The target is cofilin-1-like isoform X1, from Tetrapoda, and the binder is a 73-residue miniprotein.

Target sequence: MASGVVVSDGVIKMFNDMKVPKSSTPEEVKKRKKAVLFCLSEDKKDIILEEGKEILVGDVGRTVDDLYATFVKMLPDKDCRYALYDAIYETKESKKEDLVFIFWAPESALLKSKMIYARSKDAIKKKRTWIMHEF

Starting binder sequence: MSLIERAFDRAWRYYLRRKERNDGERAAEFPFEFENGSGQLAMIWVDVFRSDGEFDRDEFRSFFDYLMRVFLQ

A model of the two together, with the target as the first chain:
Amino acid sequence: MASGVVVSDGVIKMFNDMKVPKSSTPEEVKKRKKAVLFCLSEDKKDIILEEGKEILVGDVGRTVDDLYATFVKMLPDKDCRYALYDAIYETKESKKEDLVFIFWAPESALLKSKMIYARSKDAIKKKRTWIMHEF
Amino acid sequence: MSLIERAFDRAWRYYLRRKERNDGERAAEFPFEFENGSGQLAMIWVDVFRSDGEFDRDEFRSFFDYLMRVFLQ
């Protein structure tokens, strides 16, 4: 019997939108998500986007002075979260852009919370596999 | 070996093990441990969805170093 947690359509859409590049007018690029958080709903039955917990590409260097500090500050010290993060970095030969899924599990989070989030990760993993198969 | 180098070695070995089990899958899962800005230890599990296939060690190092910049501010 799986956890029974349902990955919300909003999370699925966000993953697809961040994975597949959109049309790239300068205005559209600014509205792309750089990072988003998602979490379990209060009743623990759904995985949902966390309101107000996002960074837009266009905010970096304008309203967001330190991207890394801003992202890490969104992560709670005593609870778990999931995140999607659009990583752009350099290698010796090229610039890379990879979509990164993060499961944040701080030591001070309650054991019950860590267990629920760990189990619910499998639900996300199954949905990610289905999505990646579409490629 | 420094703490960061030890963390890199763990992450690289974990990626290689996952890659072998998940043949053909573009996602990899690896844990690593860090201390956040408030002094809180945390475990992070990271999956990467790449368009460019599998990491070689040098490319994985670049990715790892980038993640360290994100989390170790």

The structures and binding effects described here are all computed estimates, not measurements, and would need experiments to confirm them.

## Trial 1: Phe34 to Leu and Phe49 to Val

This variant makes two swaps in the binder's strands, Phe34 to Leu in the first and Phe49 to Val in the second. Predicted stability stays about where it was, so neither swap is kept. In the starting design, Phe34 lies against the target's Trp104, a contact Leu34 does not hold. Phe49 touches target residues Phe15, Lys19, Leu99, Phe101, Arg128 and Met132. Val49 keeps only Lys19, Arg128 and Met132, along with the backbone pairing to Leu99, and the backbone hydrogen bond to Lys19 is gone. With so much contact lost, the contacts do not explain why the prediction holds steady.

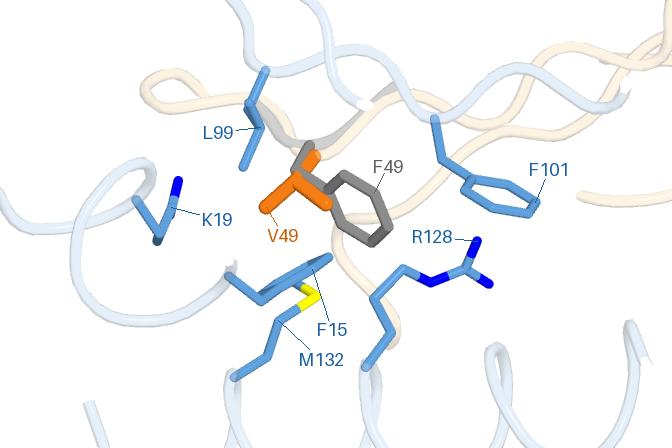
Close-up of binder Phe49 to Val, old side chain gray and new one orange, with target residues Phe15, Lys19, Leu99, Phe101, Arg128 and Met132 in blue. The close-ups each come from a single predicted structure, whose polar contacts are dashed; the text goes by what most predictions agree on, which may be fewer bonds.

## Trial 2: Trp45 to Tyr and Asp47 to Glu

Here the swaps are Trp45 to Tyr and Asp47 to Glu, both in the binder's second strand. The pair is predicted to stabilize the complex, and both swaps are carried forward. Tyr45 does what Trp45 did, resting against the target's Phe103 and pairing with it through the backbone. Glu47 keeps the backbone pairing with Phe101 and the salt bridge to the target's Arg128, though it no longer lies flat against that arginine. Both replacements preserve the character of the originals, one aromatic and one negatively charged. The listed contacts do not show where the gain comes from, and the pair cannot be split here.

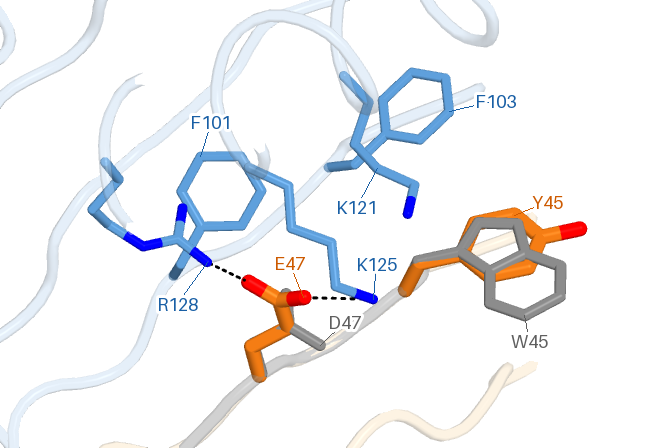
Close-up of binder Trp45 to Tyr and Asp47 to Glu, with target residues Phe101, Phe103, Lys121, Lys125 and Arg128.

## Trial 3: Val70 to Phe and Phe71 to Tyr

Near the end of the binder's second helix, this variant swaps Val70 to Phe and Phe71 to Tyr. Together they are predicted to destabilize the complex, and the best design so far is unchanged. Phe70 reaches further than Val70 did, adding the target's Val72 and Tyr85 to Tyr68 and Phe71. Tyr71, however, loses the hold that Phe71 had on the target's Phe71 and Ile102. A likely reason is that tyrosine's polar hydroxyl fits poorly in this nonpolar spot, but the larger residue at 70 could also be to blame.

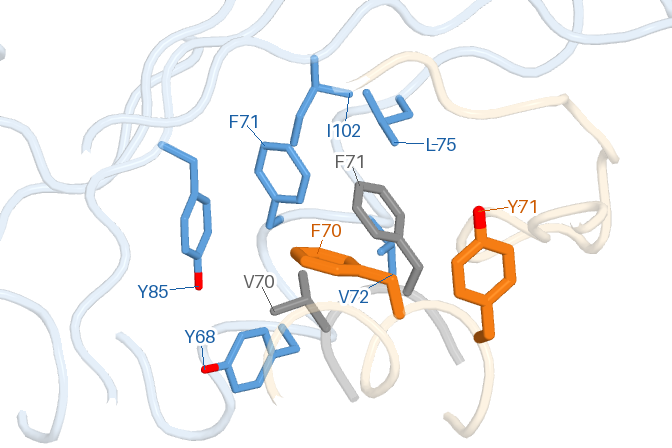
Close-up of binder Val70 to Phe and Phe71 to Tyr, with target residues Tyr68, Phe71, Val72, Leu75, Tyr85 and Ile102.

## Trial 4: Gln40 to Glu and Gln73 to Asn

The next swaps are Gln40 to Glu, at the start of the second strand, and Gln73 to Asn, at the very end of the chain. The modelled interaction is essentially unchanged, and neither is kept. Gln40 hydrogen-bonds to the target's Ser108 and rests against Pro106. Glu40 gives up the proline but keeps Ser108 and adds hydrogen bonds to the backbone of Glu107 and Ser108. Asn73 is shorter than Gln73 and nearly loses its place beside Tyr68 and Ala69. The gains at one end may offset the losses at the other.

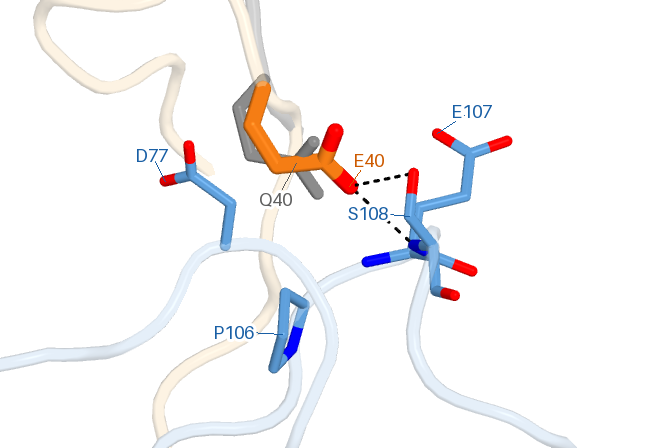
Close-up of binder Gln40 to Glu, with target residues Asp77, Pro106, Glu107 and Ser108.

## Trial 5: Phe49 to Glu and Val70 to Pro

This variant swaps Phe49 to Glu in the second strand and Val70 to Pro in the second helix. The modelled interaction gets weaker, and both are dropped. Glu49 gains a salt bridge to the target's Arg128 and still touches Phe15, but it no longer covers Leu99. Pro70 keeps Tyr68 and loses the target's Phe71, while nearby Tyr66 and Phe71 of the binder also lose contacts. The new salt bridge evidently does not make up for the rest. Putting a charge among nonpolar neighbors may be part of the cost, but the proline may be too.

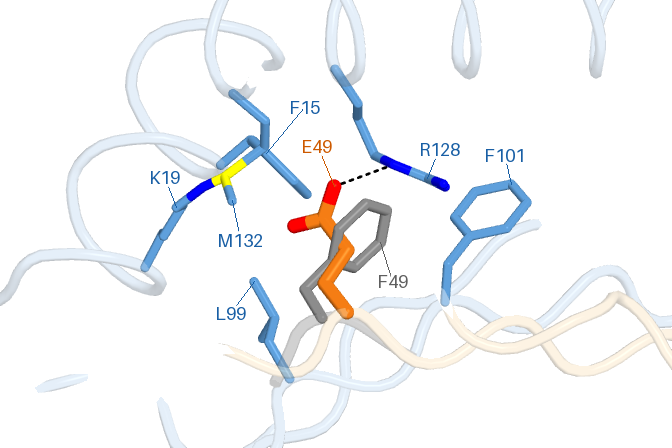
Close-up of binder Phe49 to Glu, with target residues Phe15, Lys19, Leu99, Phe101, Arg128 and Met132.

## Trial 6: Ile44 to Tyr and Arg50 to Lys

Now Ile44 in the second strand becomes Tyr, and Arg50 in the loop after it becomes Lys. The pair is predicted to destabilize the complex and goes no further. Tyr44 still lies against the target's Trp104, as Ile44 did. At position 50 the difference is clearer: Arg50 forms a salt bridge with the target's Asp98, which offsets its closeness to the positive Lys96. Lys50 stays near Lys96 but loses Asp98. That leaves repulsion without its compensating attraction, a plausible reason for the drop, although Tyr44 may contribute.

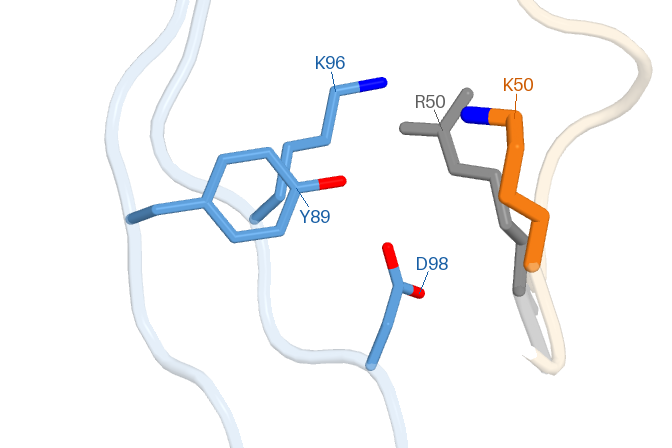
Close-up of binder Arg50 to Lys, with target residues Tyr89, Lys96 and Asp98.

## Trial 7: Ile44 to Ala

A single swap, Ile44 to Ala, trims the middle of the second strand. It is predicted to destabilize the complex, so Ile44 stays. Ile44 rests against the target's Trp104, whereas Ala44 makes only fleeting contact with Ile102 and Phe103. Neighboring Leu41 and Met43 also lose their backbone pairing with Glu107 and Ala105. Phe34 picks up Leu75 and Ile102 on the target, without rescuing the prediction. Alanine probably offers too little nonpolar surface here.

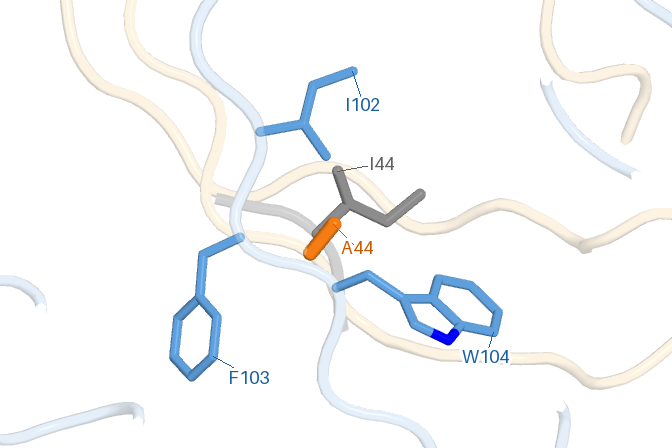
Close-up of binder Ile44 to Ala, with target residues Ile102, Phe103 and Trp104.

## Trial 8: Phe34 to Val and Val70 to Pro

Phe34 to Val in the first strand is combined with Val70 to Pro in the second helix. The predicted stability hardly moves, and the best design so far stands. Val34 still touches the target's Trp104. Pro70 keeps Tyr68 and exchanges the target's Phe71 for Val72. Next to it, the binder's Phe71 loses the target's Phe71 and Ile102, but Leu67 gains contact with Tyr68, including a backbone hydrogen bond. These gains and losses may roughly cancel.

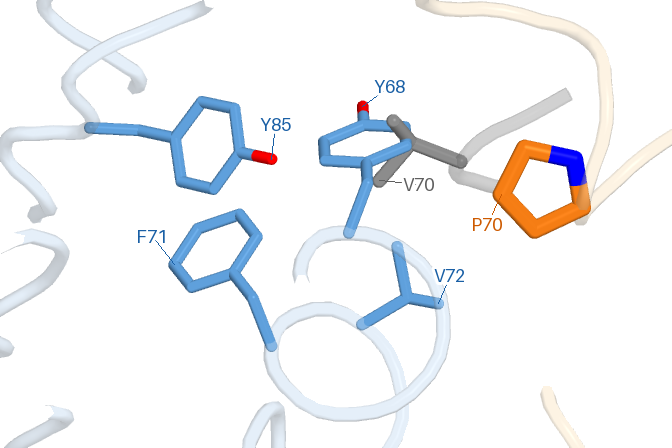
Close-up of binder Val70 to Pro, with target residues Tyr68, Phe71, Val72 and Tyr85.

## Trial 9: Met43 to Ile and Tyr66 to His

This variant carries Met43 to Ile in the second strand and Tyr66 to His in the second helix. It comes out level with the best design so far, and neither swap is adopted. Ile43 keeps the backbone pairing with the target's Ala105, which does not depend on the side chain's identity. Tyr66 sits among the target's Tyr68, Tyr85, Ala87 and Tyr89 and hydrogen-bonds to Tyr85. His66 loses only Ala87. Being both aromatic and polar, histidine can plausibly stand in for tyrosine here.

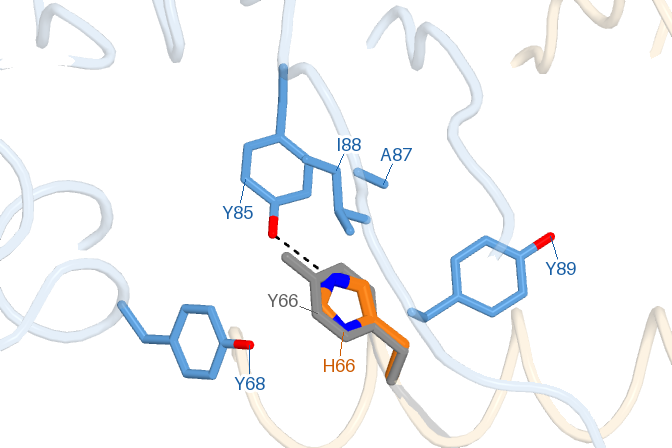
Close-up of binder Tyr66 to His, with target residues Tyr68, Tyr85, Ala87, Ile88 and Tyr89.

## Trial 10: Arg50 to His and Asp52 to Glu

Both swaps fall in the loop after the second strand: Arg50 to His and Asp52 to Glu. The modelled interaction gets weaker, and the loop keeps its Arg50 and Asp52. His50 still touches the target's Asp98 and hydrogen-bonds to it, but the salt bridge is gone. Glu52 keeps its negative charge and lies against Lys96, yet it too loses the salt bridge that Asp52 made there. Weaker charge pairing is the likely reason, with no way to divide it between the swaps.

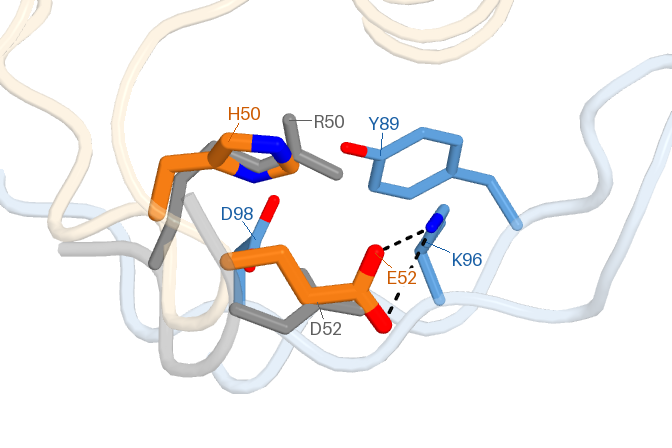
Close-up of binder Arg50 to His and Asp52 to Glu, with target residues Tyr89, Lys96 and Asp98.

## Trial 11: Arg50 to Lys and Gln73 to Val

Arg50 to Lys returns, this time with Gln73 to Val at the chain's end. The variant is predicted to destabilize the complex, and both swaps are set aside. Lys50 again sits near the target's Lys96 without the salt bridge to Asp98. Val73 loses the contacts Gln73 had with Tyr68 and Ala69. Phe49 gains contact with Phe101 and Met132, which does not compensate. The lost charge pairing at 50 is again a plausible cause, though Val73 may share in it.

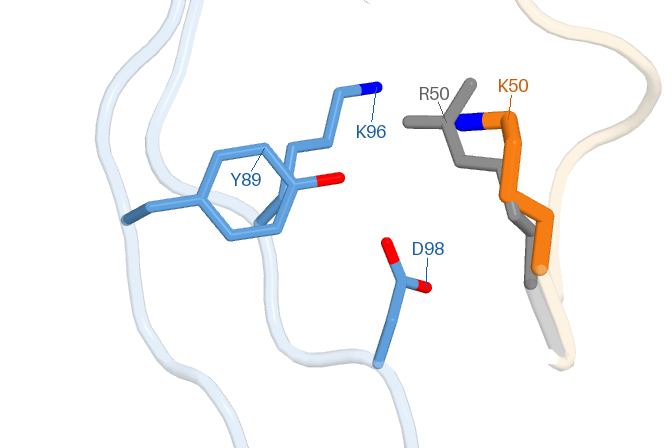
Close-up of binder Arg50 to Lys, with target residues Tyr89, Lys96 and Asp98.

## Trial 12: Glu47 to Asp

This swap, Glu47 to Asp, restores the starting residue in the second strand while Tyr45 remains. It is predicted to destabilize the complex, so Glu47 is retained. The contacts do not explain it: Asp47 keeps the backbone pairing with Phe101 and the salt bridge to the target's Arg128, and even lies closer against that arginine. Since the two residues carry the same charge, the difference must come from the shorter side chain in some way the contacts miss. The result does isolate a predicted benefit of Glu47 alongside Tyr45.

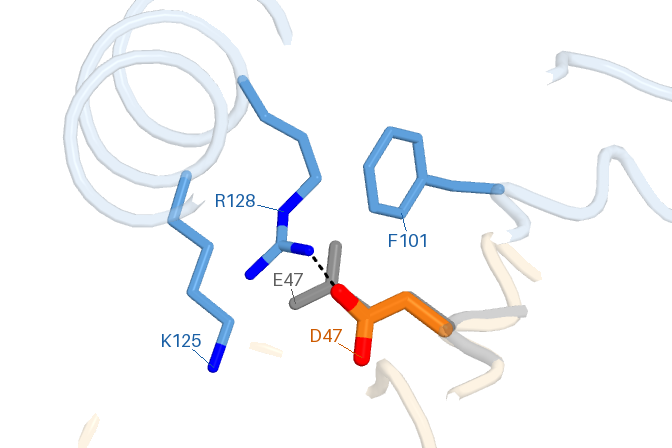
Close-up of binder Glu47 to Asp, with target residues Phe101, Lys125 and Arg128.

## Trial 13: Phe63 to Val

In the second helix, Phe63 is swapped to Val. The predicted loss of stability is large, and Phe63 stays. Phe63 touches the target's Tyr89 and Val100, while Val63 reaches only Tyr89. Salt bridges from the binder's Glu29 to Lys121 and from Asp52 to Lys96 disappear as well. Valine is probably too small to fill this nonpolar site, and the disturbance seems to spread beyond it.

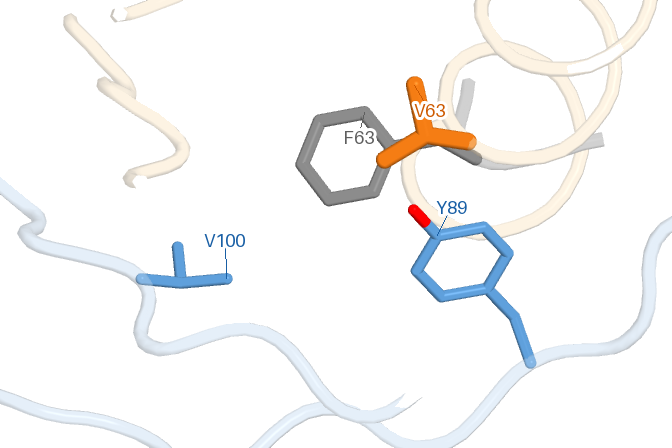
Close-up of binder Phe63 to Val, with target residues Tyr89 and Val100.

## Trial 14: Ala42 to Val

Ala42 to Val enlarges a small residue in the second strand. The swap is predicted to stabilize the complex and joins the best design so far. Val42 meets the same target residues as Ala42, Trp104 and Pro106, but with more nonpolar surface, which likely suits them. Nearby, the side chain of Gln40 gains hydrogen bonds to the backbone of the target's Asp77 and Ser108. A salt bridge between the binder's Asp58 and the target's Lys92 is lost, evidently at an affordable price.

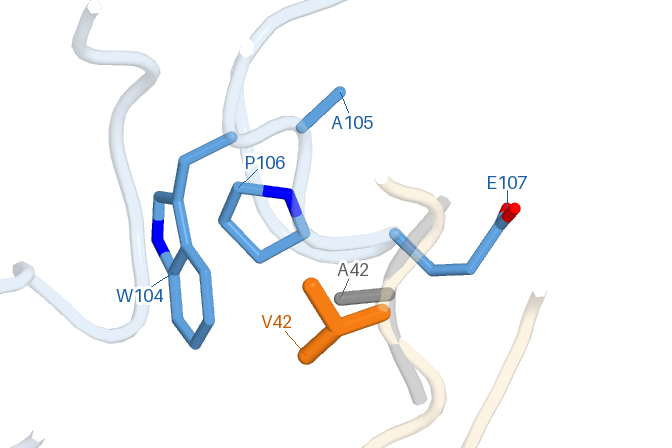
Close-up of binder Ala42 to Val, with target residues Trp104, Ala105, Pro106 and Glu107.

## Trial 15: Val70 to Pro

Val70 to Pro is now tried alone. It is predicted to destabilize the complex, and Val70 remains. Pro70 still touches the target's Tyr68 but loses Phe71, and a new contact between Tyr45 and Lys121 does not offset this. The smaller nonpolar contact is a plausible reason. The same swap came out neutral beside Val34, before Val42 was present, and the contacts do not settle why.

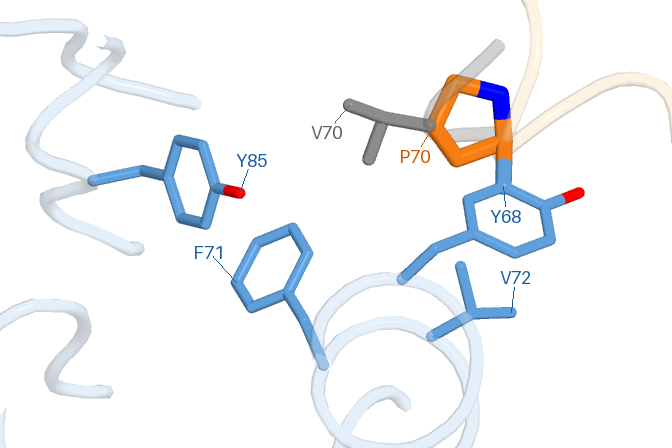
Close-up of binder Val70 to Pro, with target residues Tyr68, Phe71, Val72 and Tyr85.

## Trial 16: Asn36 to Thr

Asn36 to Thr changes a residue at the end of the first strand. The prediction is practically the same, and Asn36 is left in place. Asn36 only grazes the target's Asp77, and Thr36 only grazes Trp104. Nearby Gln40 shifts its contact from Ser108 to Pro106. A side chain with so little hold on the target probably has little to gain or lose.

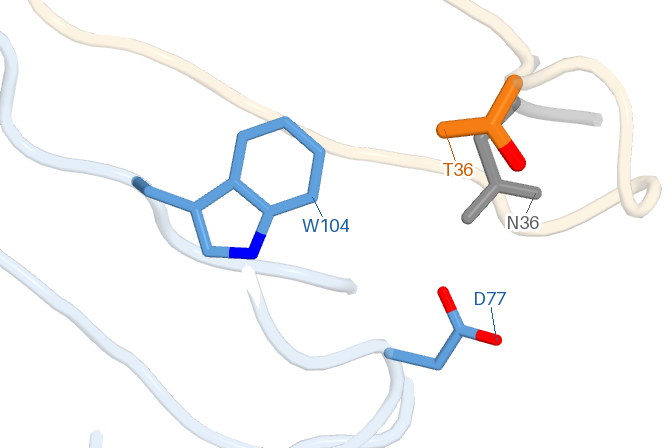
Close-up of binder Asn36 to Thr, with target residues Asp77 and Trp104.

## Trial 17: Ala27 to Ile and Phe63 to Leu

The swaps here are Ala27 to Ile in the first strand and Phe63 to Leu in the second helix. Together they are predicted to stabilize the complex, and both are carried forward. Residue 27 has no lasting contact with the target before or after. Leu63 keeps Tyr89 but loses Val100, just as Val63 did, so that loss alone cannot explain the earlier collapse; leucine's greater bulk may matter. Elsewhere, the binder's Glu25 gains a salt bridge to the target's Lys19, while Glu29 loses its own to Lys121. The pair leaves the credit undivided.

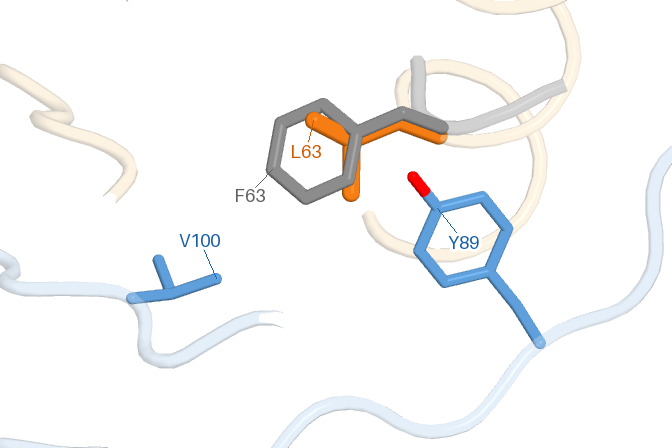
Close-up of binder Phe63 to Leu, with target residues Tyr89 and Val100.

## The final design

The best design overall is the one reached here, carrying Ile27, Val42, Tyr45, Glu47 and Leu63. Its complex is predicted to be far more stable than that of the starting design.

Final binder sequence: MSLIERAFDRAWRYYLRRKERNDGERIAEFPFEFENGSGQLVMIYVEVFRSDGEFDRDEFRSLFDYLMRVFLQ

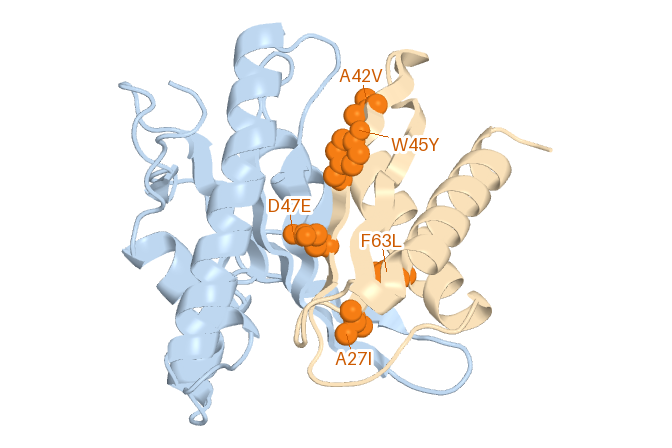
The whole final complex, with the target in pale blue, the binder in pale orange, and the side chains that differ from the start as orange spheres.

## What this target wants from a binder

The predictions favor a binder strand that pairs through its backbone with the target strand around Leu99, Phe101 and Phe103, backed by a helix that covers the neighboring nonpolar and aromatic surface.

On the strand, position 44 needs a nonpolar side chain of real size against Trp104: alanine fails alone, and tyrosine did poorly in a pair. Valine beats alanine at 42. Glutamate beats aspartate at 47 when Tyr45 is present, while tyrosine's own share at 45 is unknown. Position 49 accepted valine in one pair; glutamate there belonged to a losing pair, so a nonpolar residue is the safer choice.

In the following loop, Arg50 is favored for its salt bridge to the target's Asp98. Every variant that replaced it lost ground, though always with a second swap. Asp52, opposite Lys96, was tested only once, alongside position 50.

On the helix, position 63 needs nonpolar bulk: valine is strongly disfavored, while leucine succeeded together with Ile27. Position 66 suits an aromatic residue that can hydrogen-bond to Tyr85. Valine is the best-supported choice at 70, where proline alone is unfavorable. Phenylalanine at 71 faces a nonpolar patch, and its one replacement, tyrosine, was in a losing pair.

Positions 34, 36 and 40 look more forgiving. What to avoid is shrinking the nonpolar residues at 44 and 63, or leaving a positive charge near Lys96 without its partner Asp98.